The starting design was a 67-residue minibinder that laid two helices against an HPr domain-containing protein from Bacillaceae. All structures and binding outcomes here come from prediction rather than experiment.

Target sequence: MQKYEIGSSELSIQKQITLPQLMCIAQYAKNFNGTIKLVRNTQEINVKDISSLTAFFLTLGTDAHVKVLVKGENAQGAIEQIETICLTENTELTPSMS

Starting design: SEEELKKAIKENKKELDEFFDEAFEEMESKKGLSPEEMQKIFKKLERKIEPIAKRLRKAAEEAKRNN

Folding the sequences together gives this model.
Amino acid sequence: MQKYEIGSSELSIQKQITLPQLMCIAQYAKNFNGTIKLVRNTQEINVKDISSLTAFFLTLGTDAHVKVLVKGENAQGAIEQIETICLTENTELTPSMS
Amino acid sequence: SEEELKKAIKENKKELDEFFDEAFEEMESKKGLSPEEMQKIFKKLERKIEPIAKRLRKAAEEAKRNN
């Protein structure tokens, strides 16, 4: 059940992702055993590539319909974490989430 | 075109990597700060990334128009 999972979800992101949110996503992905991809229209990026992740979110603008694709251990948990970070407008997020 | 966006990402990749290396180091070295102090740090970092963000947004808008 935790060895190999596949999951997907769609996010409606209304506001520009903040730098704290971006850094939290990057830190989570660095420690995740598996693959997390973000997809919008024809763009697809691997979140472990911080340059691509940054470009994806910084260029997202008001066209904020994003699909999250996850493969790996605890794919459901990863989806929930990514969604939580993206929907939290709170500046108290820390990049060192575990 | 998407090729122009990929080129812009590539041209800014080193600067982005260096920015985040420094940002993560700063966050690590300043653990225990109040939320207000953390806010000031993030505001400074947002100003530093803004020139890069503008270049990437411009490239993305051009890619949309050509697709």
């Amino acid at each position: 059940m935790q060895k190999y999972e596949i999951g997907s979800s769609e996010l409606s992101i209304q506001k520009q992702i903040t730098l704290p949110q971006l850094m939290c996503i990057a830190q989570y992905a660095k420690n995740f055993n598996g693959t997390i991809k973000l997809v919008r229209n024809t763009q697809e990026i691997n979140v472990k590539d911080i340059s691509s992740l940054t470009a994806f979110f910084l260029t997202l603008g008001t066209d904020a319909h994003v699909k999250v694709l996850v493969k790996g251990e605890n794919a459901q948990g990863a989806i929930e974490q990514i969604e939580t970070i993206c929907l939290t407008e709170n500046t108290e997020l820390t990049p060192s989430m575990s | 075109s998407e090729e122009e966006l990929k080129k812009a990402i590539k041209e800014n990749k080193k600067e982005l990597d260096e920015f985040f290396d420094e940002a993560f180091e700063e966050m690590e070295s300043k653990k225990g700060l109040s939320p207000e102090e953390m806010q000031k740090i993030f505001k400074k970092l947002e100003r530093k990334i803004e020139p890069i963000a503008k270049r990437l947004r411009k490239a993305a808008e051009e890619a949309k128009r050509n697709n």

The binder's first helix ran along the target's S51, T54 and A55, with binder K13 forming a salt bridge to target D49. Further along, binder F20 sat among the target's L19, L22, M23, I50 and T54. The second helix reached from the target's L19 and P20 across to L58 and T59.

The first design made the change F24I in the first helix, where the phenylalanine had rested against target M23 and P95. It was predicted to strengthen binding and became the running best. The isoleucine only grazed M23, but binder L5 and I9 now met target T59, and binder K13 met S52, while a few contacts around M23, L22 and T54 lapsed. The gain may have come from this reseating of the helix.

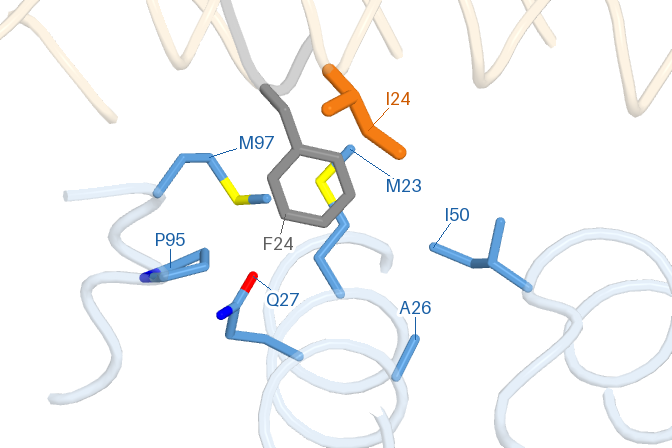
F24I beside target M23, I50 and P95, with the old side chain gray, the new one orange and target residues blue. Here and below, any dashes link polar atoms that lie close in one sampled model; a bond that most other predictions lack is treated as absent in the text.

Next came M38E and L45S in the second helix, where the methionine had brushed target P95 and the leucine target L19. This design was predicted to bind far more weakly. E38 found no lasting partner, S45 still skimmed L19, and the first helix lost contacts with target S51, S52 and T59. Two hydrophobic side chains had become polar, perhaps undermining the packing between the binder's helices, though their separate effects are unknown.

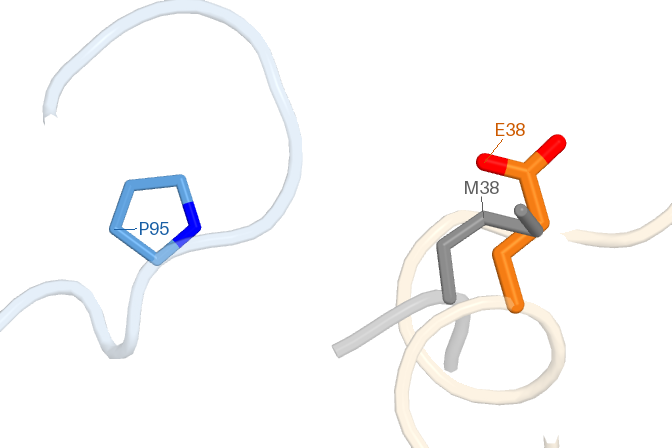
M38E near target P95.

F20Q replaced the first-helix ring that lay among target L19, M23, I50, S51 and T54. The change was predicted to weaken binding greatly. No reliable placement of the binder emerged, so there were no new contacts to read. A polar amide was probably a poor substitute for a broad, nonpolar ring in this largely hydrophobic patch.

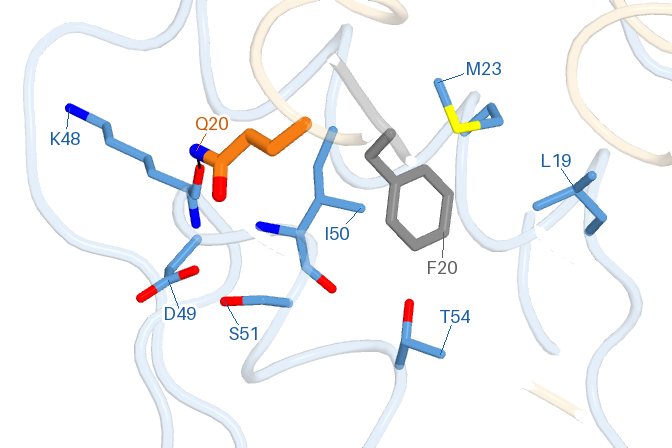
F20Q among target L19, M23, I50, S51 and T54.

E2K and F19A were tried together in the first helix, where the glutamate had hydrogen-bonded to target T42 and the phenylalanine had leaned on target L19. Predicted binding was about the same, and the running best stood. Neither new residue kept a steady contact, while binder L45 settled against target L19 and binder I24 against M97. The original contacts seemed dispensable, at least as a pair.

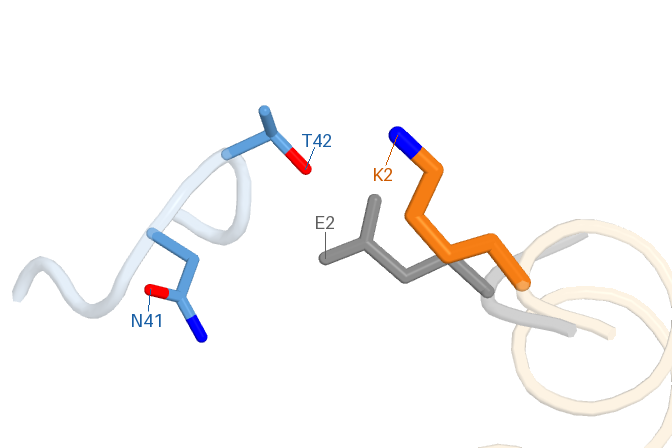
E2K near target N41 and T42.

A60G removed a second-helix methyl group that had rested on target T59. This left predicted binding essentially unchanged, and it was not kept. The glycine hardly reached T59, but binder L56 moved into contact with that residue, possibly making up the difference.

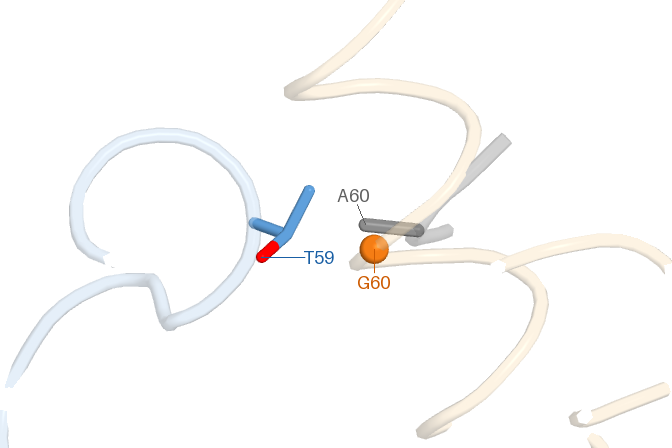
A60G beside target T59.

The following design combined A60G, again at the contact with target T59, with K64R near the end of the second helix, where the lysine had no stable partner. It was predicted to bind more tightly, and both changes entered the running best. R64 hydrogen-bonded to the backbone of target T59, and binder L56 again met T59. Since A60G alone had been neutral, the arginine probably supplied the gain, at least alongside glycine. Its long side chain and guanidinium group are well suited to reaching backbone carbonyls.

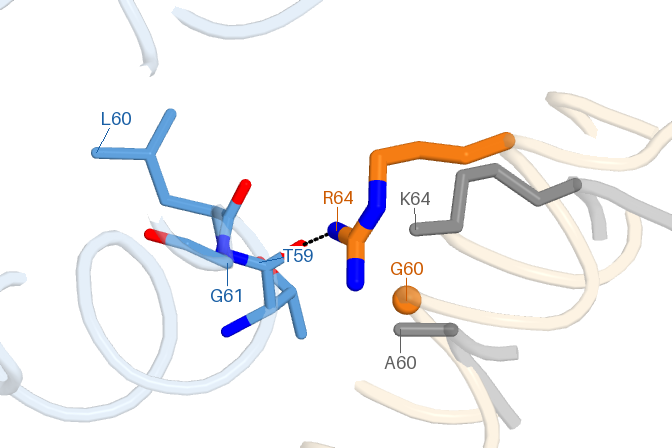
K64R and A60G near target T59, L60 and G61.

F42E and A53K both altered the second helix. The phenylalanine had covered target L19, P20, M23 and P95, and the alanine had faced L58. Together they were predicted to weaken binding. E42 touched target P20 and L93, and K53 stayed against L58, while binder R57 left L58 to hydrogen-bond with Q16. Both changes put charge against nonpolar surface, a plausible cost that could not be assigned to either alone.

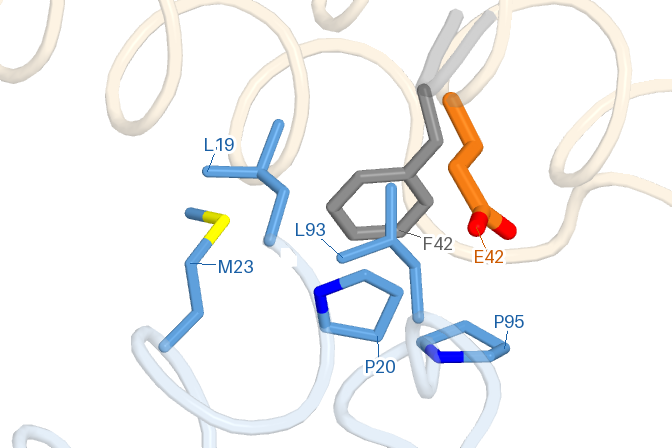
F42E near target L19, P20, M23, L93 and P95.

D17M and F19L came next, in the first helix. The aspartate had hydrogen-bonded to target S51, despite lying near the like-charged D49, and the phenylalanine had touched target L19. The resulting design was predicted to bind more weakly. M17 barely reached S51, the new leucine had no regular partner, and the salt bridge from binder K13 to target D49 disappeared. Because an earlier design had tolerated alanine at binder position 19, the lost polar contacts were the likelier cause, though D17M was not tested alone.

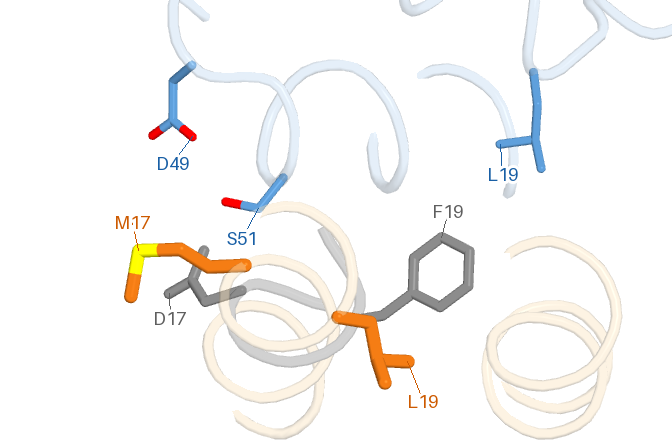
D17M and F19L near target L19, D49 and S51.

I24Y put a ring back at a first-helix position where the isoleucine now made no steady contact. Binding was predicted to stay much the same, so isoleucine remained. The tyrosine lay against target M23 and I50, while binder F42 lost touch with target L19. Evidently a ring could fit here, so size alone did not explain the earlier result with F24I.

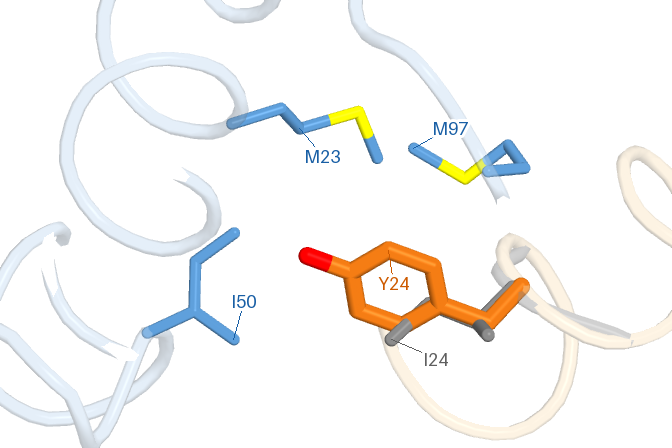
I24Y beside target M23, I50 and M97.

L16R changed a first-helix leucine that sat against target S51 and A55 and made a backbone hydrogen bond with S51. It was predicted to weaken binding. The arginine touched both residues and hydrogen-bonded to the S51 backbone, but binder I9, K13 and D17 each lost a contact with A55 or S51. The long, charged side chain may have disturbed the close fit of its neighbours.

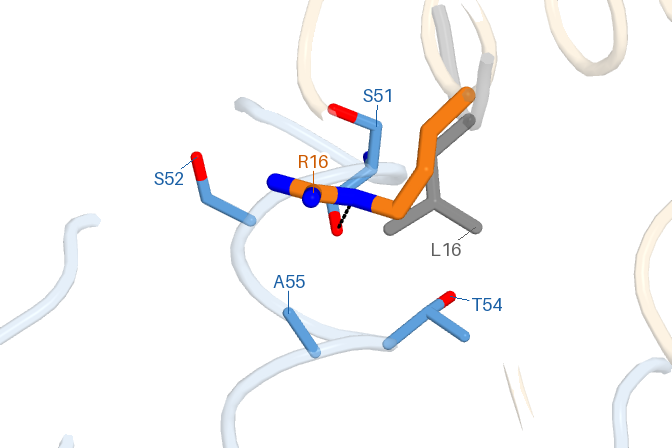
L16R against target S51, S52, T54 and A55.

Another design paired K31T, at a loop lysine with no settled target contact, with R57L, at a second-helix arginine lying against target L58. Binding was predicted to weaken sharply. The binder shifted on the target, T31 stayed out of contact, and L57 only grazed L58. Either a lost interface contact or an altered loop could have been responsible.

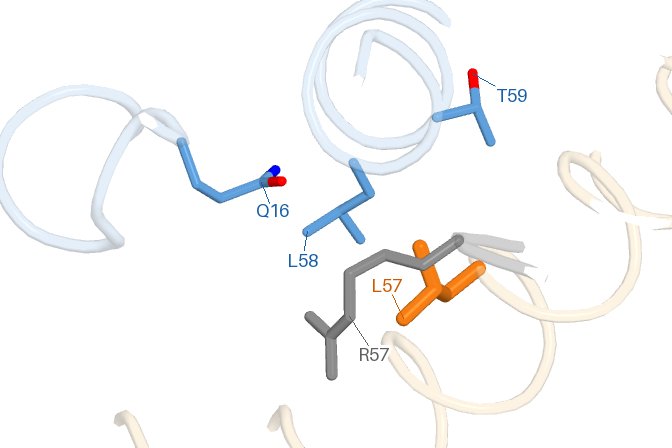
R57L near target Q16, L58 and T59.

K31R then changed that same unengaged loop lysine on its own. Predicted binding hardly moved, and the running best was retained. The arginine also found no steady partner, as might be expected of a conservative swap outside the contact surface.

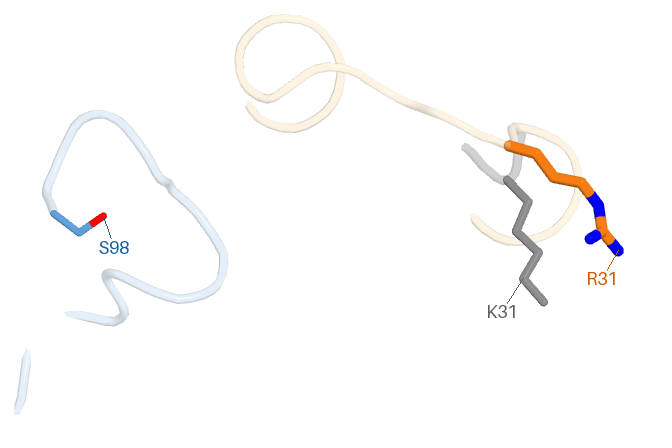
K31R in the vicinity of target S98.

E2N and Q39R changed one residue in each helix. The glutamate had rested on target T42, whereas the glutamine had no consistent contact. The pair was predicted to strengthen binding and was carried into the running best. N2 only brushed T42, and R39 only brushed target T91. Such faint contacts did not explain the gain, and neither change could be credited separately.

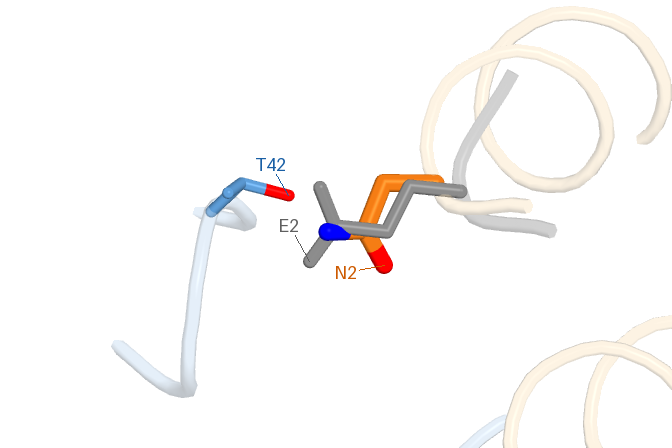
E2N beside target T42.

K6Q replaced a first-helix lysine that had skimmed target T42. The design was predicted to bind about as tightly as the running best and was set aside. The glutamine skimmed target Q43 instead, apparently trading one marginal polar contact for another.

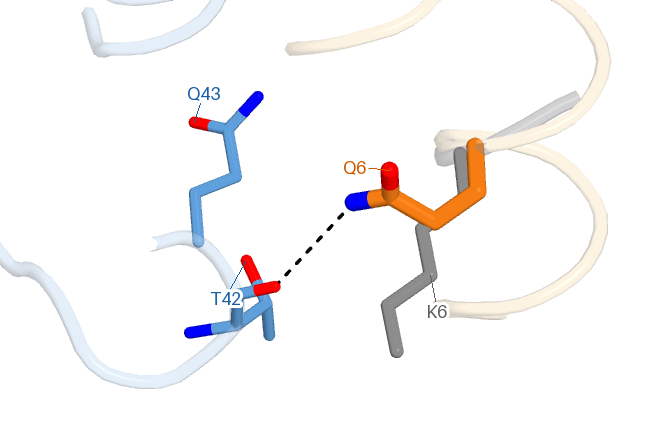
K6Q near target T42 and Q43.

F42I altered the second-helix ring then covering target L19, P20 and M23. It made no appreciable difference to predicted binding and was not adopted. The isoleucine held only P20, while binder F20 lost M23 and binder E28 lost M97. A smaller hydrophobic side chain therefore seemed sufficient here.

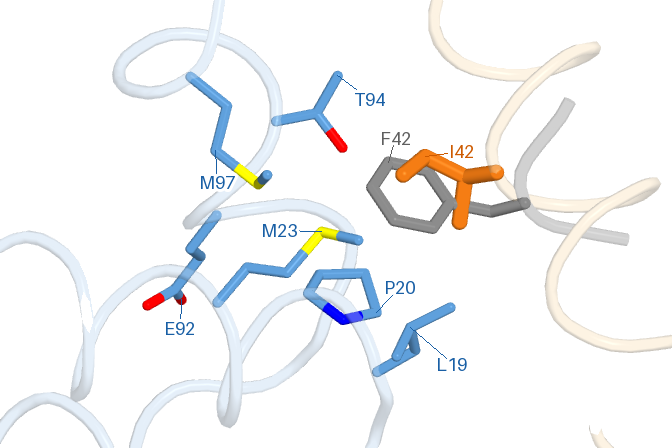
F42I near target L19, P20 and M23.

I24Y returned alongside I49L in the second helix. I24 had lacked a steady partner, and I49 had lightly touched target L19 and T54. Predicted binding again held level, leaving the running best in place. Y24 met target M23 and I50, L49 fell out of contact, and binder M27 and E28 lost target M97. The gains and losses may simply have balanced.

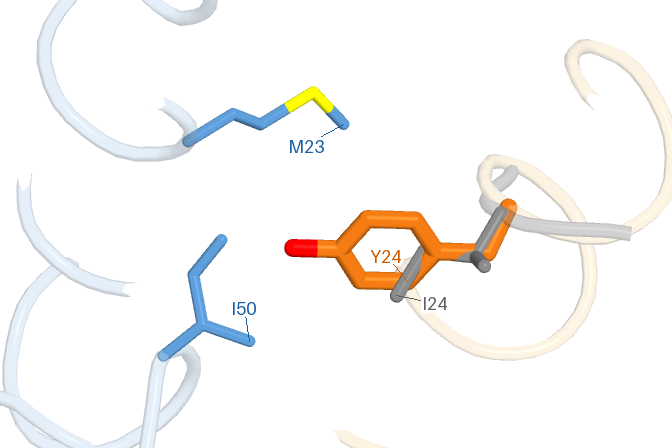
I24Y beside target M23 and I50.

E28F replaced a first-helix glutamate that lay against target M97. This change was predicted to weaken binding. The phenylalanine also lay against M97, so the contacts offered no clear explanation.

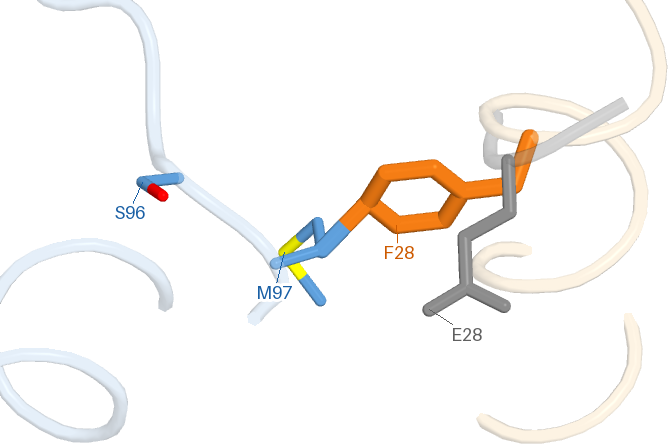
E28F near target S96 and M97.

The best design overall carried E2N, F24I, Q39R, A60G and K64R. It was predicted to bind much more tightly than the starting design, with a confidently modelled interface.

Final design: SNEELKKAIKENKKELDEFFDEAIEEMESKKGLSPEEMRKIFKKLERKIEPIAKRLRKAGEEARRNN

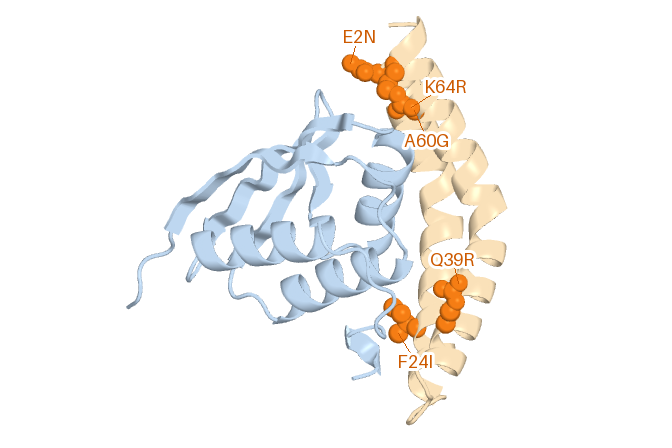
The final complex, with the target pale blue, the binder pale orange and side chains that differ from the start shown as orange spheres.

For this target, the predictions favored hydrophobic cover over its L19, P20, M23, I50 and T54. The binder's F20 was central to that cover, while either phenylalanine or isoleucine served at position 42. Around the target's D49, S51 and A55, they favored a mixed surface on the binder, with leucine at 16, a hydrogen-bonding aspartate at 17 and K13 for the salt bridge. Binder L5, I9, A53, L56 and R57 covered the target's A55, L58 and T59, and arginine at 64, alongside G60, reached the backbone of T59 and L60. Isoleucine or tyrosine suited binder position 24, and positions 6 and 19 appeared tolerant.

The predictions disfavored glutamine at binder position 20, arginine at 16 and phenylalanine at 28. They also disfavored the pairs M38E with L45S, F42E with A53K, D17M with F19L, and K31T with R57L, without separating their members. Taken together, they favored keeping charge off the target's hydrophobic patches and preserving the polar contacts around its S51.